Interviewer: What surface does this 94-residue minibinder cover on its target, the putative smile protein from Schistosoma?

The target sequence, possibly a single domain, is MVDYEIRLWCVVRPSHIKSYLLLGDIELTEKANIKLAKQYFEEALKLDPKNIQAKHNLCVALADEDKLEQSESCLLEAIAMEPKPQNHLLQHLEIIRGRLHSRGRHTYTKLKNVN

The starting binder is DRLLKLLKLIDEAMSYMKYLIKKIARFMYRAAKNDDDPKPDDEDDEELEKLLDAANEARQKFRSLKREKKDLEKDDDKDKDKDKDKDKDKDDKD

Co-folded model of the target and the binder:
């Protein structure tokens, strides 16, 4: 429903990065459409390759797909985008690494989790 | 009981996030339909940016609460299985 209005804005303002971030966020969080969410986040990164929020959101989407190793690599790239890493990226990386470790330590008693 | 409190917080966060998204969509729709009008100041763009930033913060809060819920469902009652709890967490934090 609100998607139509936001997409219309993107047609009129095709370089407005935060609108693509909002659409991706809606698709990921409300609709669980991870594939479309990633497309919106990738579009934002095309417009500004240094946009840490877009990069982090893509890393979140990878974790939601249970691609934890790819999410870890993505988070490391996001952290490297600034000389001083943001604490929330470091905290998220620690969470992803914990999930990777737990998966490798158990004989798969508990698999996939999100985020 | 703690889970019930957390579910309430998640519901409130979701409602606030939905409110902000709806407000943003209405703003964007009005602005997009009037795009061929004479160009106004950038004040409208500044208000939109504030709303977008607020929505992003609300989403981060919502996801943080959802992560906390998953930890509770995994739960601190892991005490009974938790030969594990003490062998991992205490090491690397102050």
């Amino acid at each position: 429903m609100v998607d139509y209005e936001i997409r219309l804005w993107c047609v009129v303002r095709p370089s407005h990065i935060k609108s693509y971030l909002l659409l991706g966020d809606i698709e990921l969080t409300e609709k669980a459409n991870i594939k479309l969410a990633k497309q919106y986040f990738e579009e934002a990164l095309k417009l500004d390759p240094k946009n840490i929020q877009a990069k982090h959101n893509l890393c979140v989407a990878l974790a939601d797909e249970d691609k934890l190793e790819q999410s870890e690599s993505c988070l490391l790239e996001a952290i490297a985008m600034e000389p001083k890493p943001q604490n929330h990226l470091l905290q998220h990386l620690e969470i992803i690494r914990g999930r990777l470790h737990s998966r490798g330590r158990h004989t798969y008693t508990k698999l996939k989790n999100v985020n | 009981d703690r889970l019930l409190k957390l579910l309430k917080l998640i519901d409130e966060a979701m409602s606030y996030m939905k409110y902000l998204i709806k407000k943003i969509a209405r703003f964007m729709y009005r602005a997009a339909k009037n795009d061929d009008d004479p160009k106004p100041d950038d004040e409208d763009d500044e208000e939109l940016e504030k709303l977008l930033d607020a929505a992003n913060e609300a989403r981060q809060k919502f996801r943080s609460l959802k992560r906390e819920k998953k930890d509770l469902e995994k739960d601190d009652d892991k005490d009974k299985d938790k030969d594990k709890d003490k062998d991992k967490d205490k090491d690397d934090k102050d």

Designer: It covers a largely helical surface. Binder helix 1 lies across the target's nonpolar V2, I6, L8, W9, L22 and I26, while helix 2 reaches charged target residues, including R13, K18, D25 and D64. The structures are modelled and every effect on binding is predicted from them, so nothing here is measured.

Interviewer: Each step alters the parent sequence, the best binder so far. What does F62->W do?

Designer: It ranks about the same, so the parent sequence stays. Either ring at this helix 2 position rests against target T29, and the larger one finds no new partner.

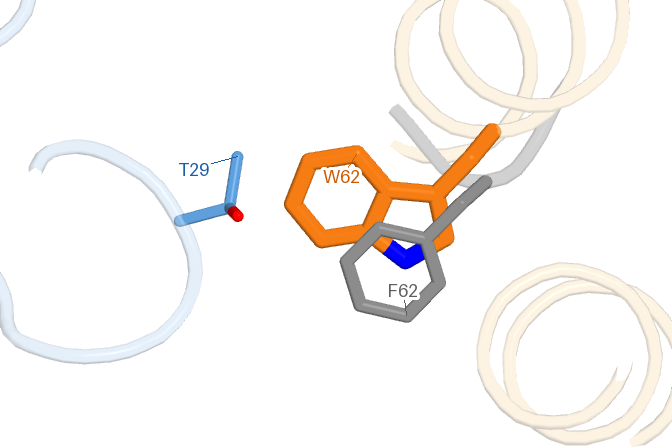
F62->W is shown beside target T29, with the old side chain gray, the new one orange and the target's residues blue. Here and below, any dashes link polar atoms that lie close in one sampled model; a bond that most other predictions lack is treated as absent in the text.

Interviewer: What about D45->R/K78->R?

Designer: The pair ranks far worse and is dropped. In helix 2, D45 forms a salt bridge with target R13, while K78 has no stable contact. Arginine at 45 may repel R13, but the variant cannot be placed reliably and neither substitution is isolated.

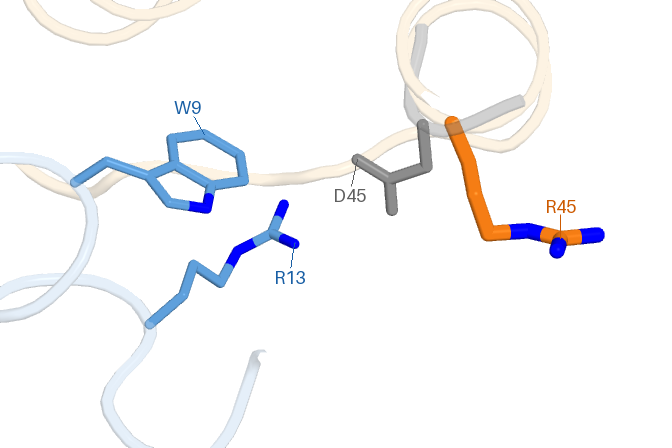
D45->R appears with target W9 and R13, the variant superimposed on the earlier pose.

Interviewer: And A32->M, in helix 1?

Designer: Predicted affinity increases, and this becomes the parent sequence. Alanine reaches only target L8, whereas methionine also reaches W9. Its long, flexible side chain probably covers that nonpolar patch better, even though binder Y29 loses target Y4 and L8, and binder R67 loses target I95.

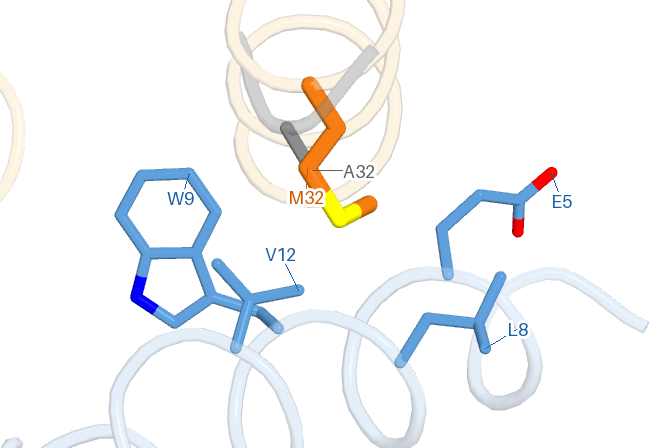
A32->M is shown among target E5, L8, W9 and V12.

Interviewer: How does M32->D/K39->H fare?

Designer: It ranks worse, so M32 stays. The binder adopts a different pose, with D32 hydrogen bonding to target Y20 instead of covering L8 and W9. Loop position 39, previously free, grazes target R13. A charge at the nonpolar patch is a plausible cause, though histidine may contribute.

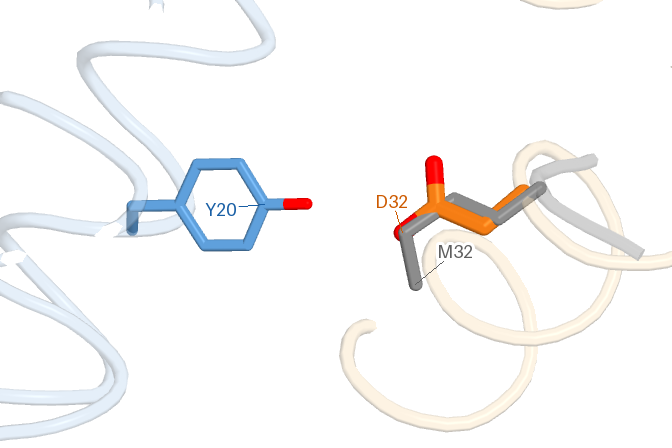
M32->D appears with target Y20, the old binder superimposed on the new pose.

Interviewer: What comes of S64->H/D94->N?

Designer: This step ranks better, and both substitutions carry forward. In helix 2, H64 brushes target Q91, where serine had no lasting partner, and binder R67 regains target I95. The terminal position 94 stays unengaged. Neither substitution can take the credit alone.

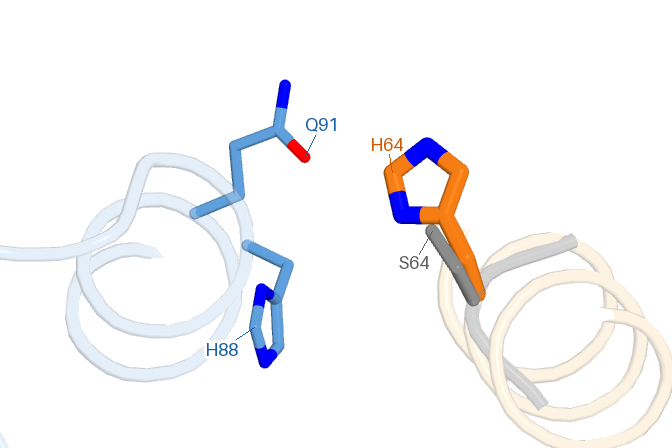
S64->H is shown near target H88 and Q91.

Interviewer: And P38->Q/D79->S?

Designer: Predicted affinity is essentially unchanged, and neither is kept. Loop residue P38 touches target V12 and glutamine does not, while position 79 in helix 2 has no partner either way. That V12 contact seems dispensable.

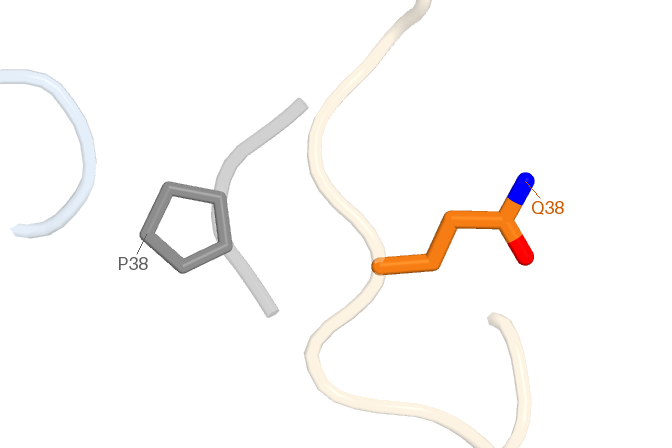
P38->Q is shown with the old binder overlaid on the new pose and no target residue close enough to draw.

Interviewer: What happens with D1->S?

Designer: It ranks better and joins the parent sequence. Neither aspartate nor serine at the binder's N-terminus holds a contact with the target, so the contacts do not explain the gain.

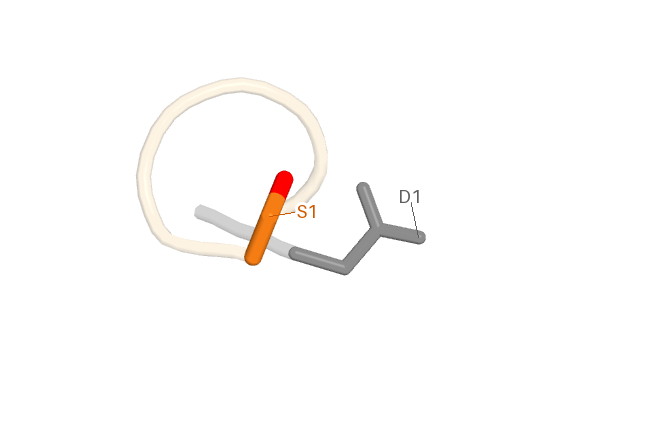
D1->S is shown with no target residue within drawing range.

Interviewer: How about I21->D/A25->I, in helix 1?

Designer: Predicted affinity decreases, and the pair is discarded. I21 lies against target L22 and I26, but D21 meets V2 and sits near the target's similarly charged E30. I25 keeps alanine's contact with target V2 and adds E5. The pose shifts, and binder I24 and L52 lose target L22. Charge repulsion, extra bulk or both could be responsible.

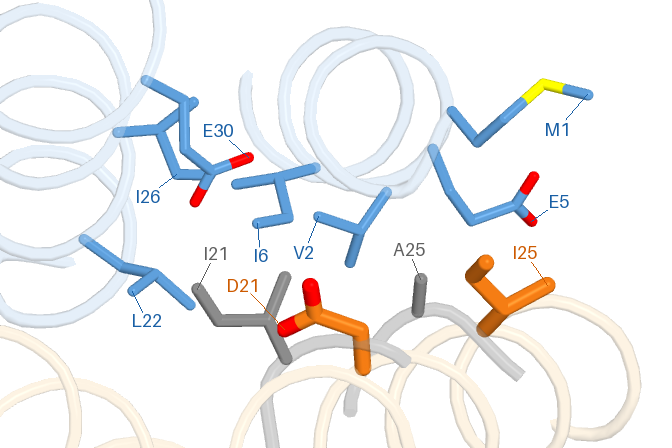
I21->D/A25->I is shown among target residues including V2, E5, L22, I26 and E30.

Interviewer: What does R67->L do?

Designer: It ranks worse, so arginine remains. Both side chains reach from helix 2 to target H92 and I95, but binder K70 loses its contact with target R99. With the local partners unchanged, the cause is unclear.

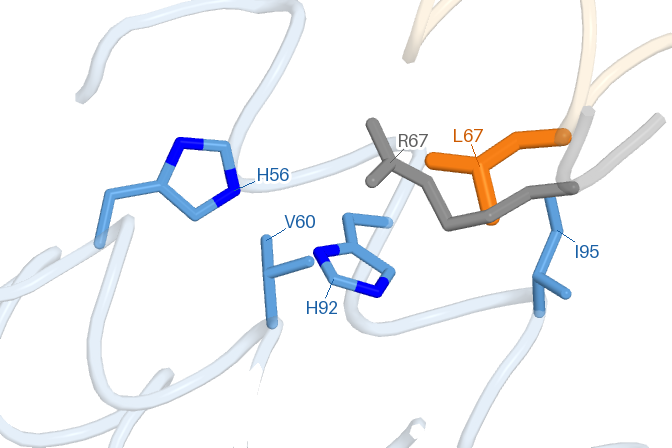
R67->L appears with target H56, V60, H92 and I95.

Interviewer: And K74->D, farther along that helix?

Designer: The ranking holds level, and lysine stays. Aspartate gives up a hydrogen bond to target S102. Meanwhile, binder R63 gains target L28, and binder K70 no longer has its positive charge close to target R99. These effects may cancel.

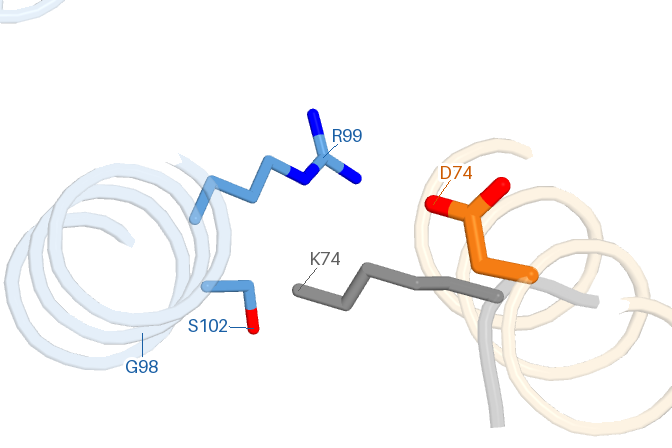
K74->D is shown near target G98, R99 and S102.

Interviewer: What about R59->A/R63->Y?

Designer: Predicted affinity increases, giving a new parent sequence. These helix 2 arginines form salt bridges, R59 with target D25 and R63 with target D64, and both bridges go. A59 still touches D25. Y63 keeps the contact with target V60, hydrogen bonds to D25 and lies against D25, L28 and T29.

In helix 1, M14 and M17 gain target T29 and binder K18 gains target E30, while I21 loses target L22. Alanine may make room for a ring that offers both packing and a hydroxyl, but their contributions cannot be separated.

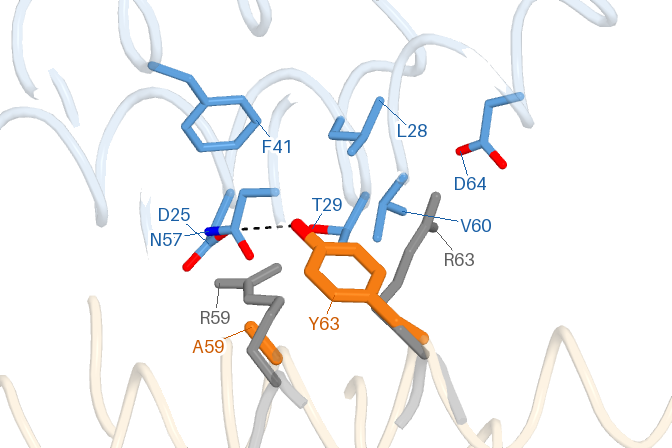
R59->A/R63->Y is shown among target residues including D25, L28, T29, V60 and D64.

Interviewer: How does F62->W/K66->L turn out?

Designer: There is no real change in rank, and neither is adopted. Tryptophan again meets only target T29, as phenylalanine does, and position 66, a turn along helix 2, engages nothing consistently as lysine or leucine.

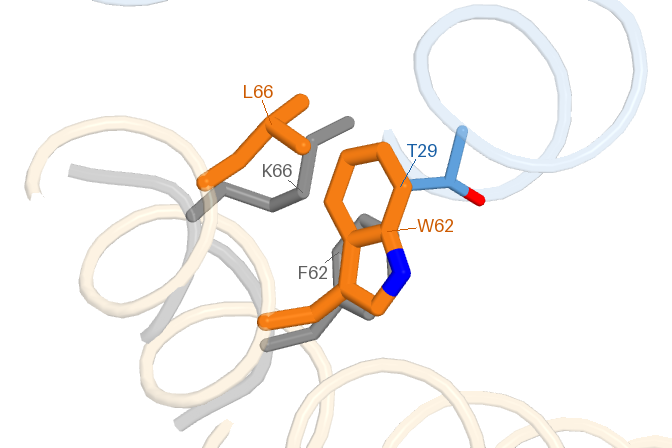
F62->W/K66->L appears with target T29.

Interviewer: And M14->L?

Designer: It ranks about level, leaving methionine in place. M14 in helix 1 rests on target T29 and E30, which leucine only skims. Close packing here seems to matter little.

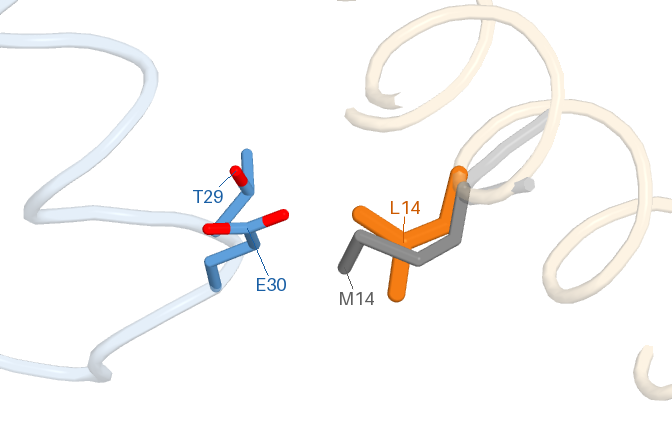
M14->L is shown beside target T29 and E30.

Interviewer: What follows from K18->R/E49->A on the binder?

Designer: The pair ranks worse and is not kept. In helix 1, R18 adds a salt bridge to the existing contact with target E30. In helix 2, alanine loses E49's hydrogen bond to target H16 and salt bridge to target K18, which it scarcely reaches. That loss may outweigh the gain, but the arginine could itself be unfavorable.

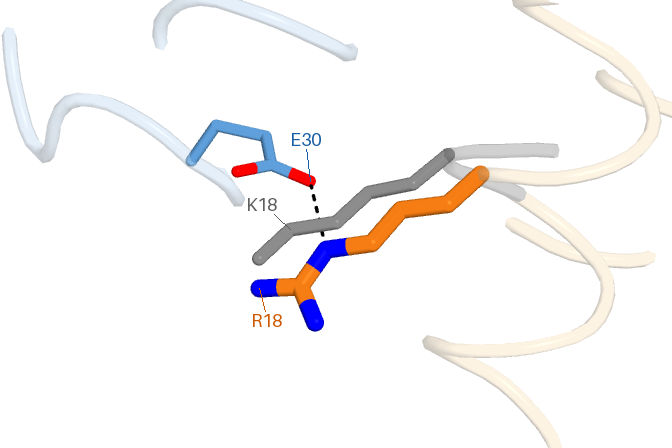
Binder K18->R appears with target E30.

Interviewer: What about M17->H?

Designer: Predicted affinity stays about where it is, and so does the parent sequence. This helix 1 position trades methionine's contact with target T29 for histidine's with target D25, apparently an even exchange.

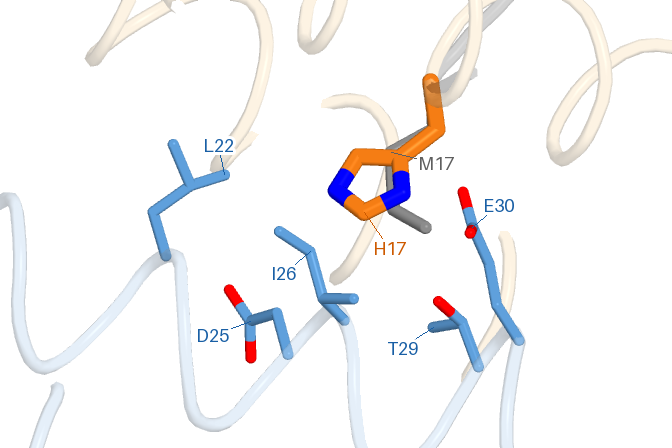
M17->H is shown among target L22, D25, I26, T29 and E30.

Interviewer: And I24->L/M32->K?

Designer: Predicted affinity decreases sharply, and both are rejected. In the parent sequence, I24 covers target L22 and M32 covers target L8 and W9; the variant has no dependable placement. Lysine is the likelier culprit, since leucine is a conservative swap and the earlier variant with a charge at 32 also ranks worse. Neither step isolates that position, however.

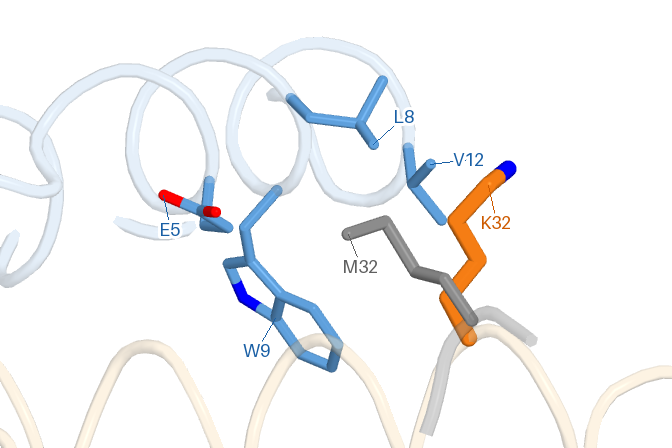
M32->K appears with target E5, L8, W9 and V12.

Interviewer: How does N56->M/R67->A do, in helix 2?

Designer: It roughly ties with the parent sequence, which stays. Position 56 exchanges a hydrogen bond to target Q53 for packing against target K18 and L21. A67 keeps target I95 but loses H92. Binder D71 gains target I95 and binder K74 gains target G98 and R99, perhaps compensating.

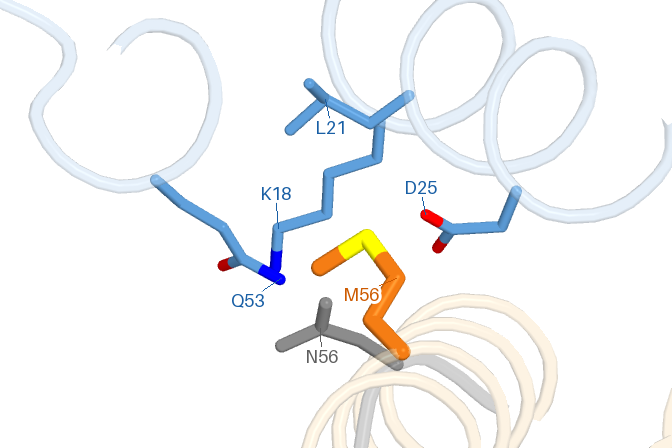
N56->M is shown among target K18, L21, D25 and Q53.

Interviewer: What about combining M14->L/F62->W?

Designer: Together they rank about the same, as each does alone, and are left out. L14 has a looser touch on target T29 and E30, W62 keeps T29, and binder M17 adds target I26 without evident benefit.

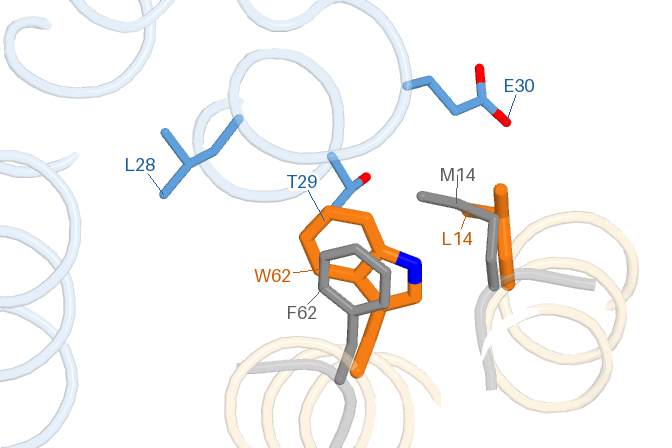
M14->L/F62->W appears with target L28, T29 and E30.

Interviewer: And E49->T/R67->Q?

Designer: The rank hardly moves, so the parent sequence stands. T49 loses glutamate's hydrogen bond to target H16 and salt bridge to target K18. Q67 keeps target H92 and I95 and adds a hydrogen bond to H92, while binder M28 gains target E5. Either these gains compensate, or E49 matters less than the step with alanine suggests.

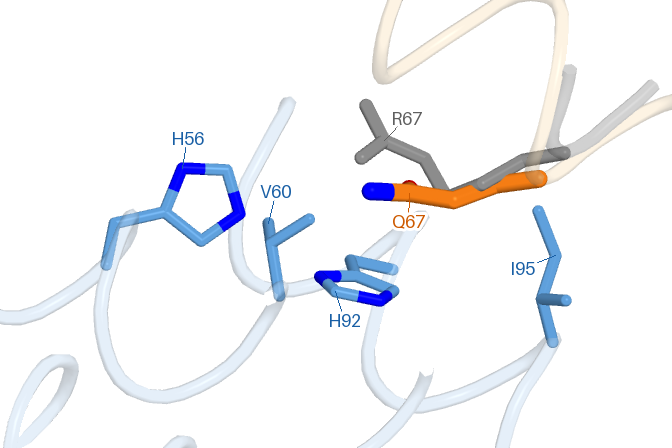
R67->Q is shown with target H56, V60, H92 and I95.

Interviewer: Which design is best overall?

Designer: The one carrying A32->M, S64->H/D94->N, D1->S and R59->A/R63->Y. It ranks far better than the start, and its interface is predicted with confidence.

Its sequence is SRLLKLLKLIDEAMSYMKYLIKKIARFMYRAMKNDDDPKPDDEDDEELEKLLDAANEAAQKFYHLKREKKDLEKDDDKDKDKDKDKDKDKDDKN

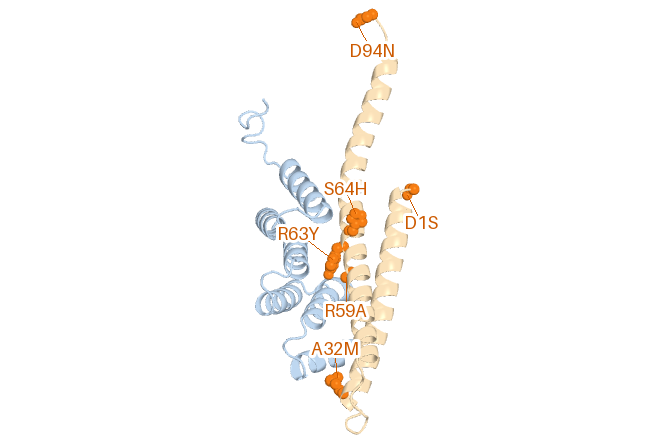
The whole final complex has the target in pale blue and the binder in pale orange, with side chains that differ from the start as orange spheres.

Interviewer: So what does this target want from a binder?

Designer: The predictions favor a nonpolar face on helix 1. Binder I21, I24, A25, M28 and A31 cover target V2, I6, W9, L22 and I26, and methionine at 32 spans target L8 and W9 better than alanine. On helix 2, they favor a small residue at 59 paired with tyrosine at 63, which meets target D25, L28, T29 and V60.

Binder L48 and L52 extend the nonpolar contact. Around them, acidic E49 and D53 face target K18, and the amides of N56 and Q60 hydrogen bond to target Q53, although 49 and 56 can change within pairs without evident cost. Binder positions 14, 17 and 62 tolerate the alternatives tried.

The predictions disfavor leucine at binder position 67. With the caution that the evidence comes from paired substitutions, they also argue against a positive charge at 45 facing target R13, aspartate at 21, and either charge at 32, where the target presents a nonpolar surface.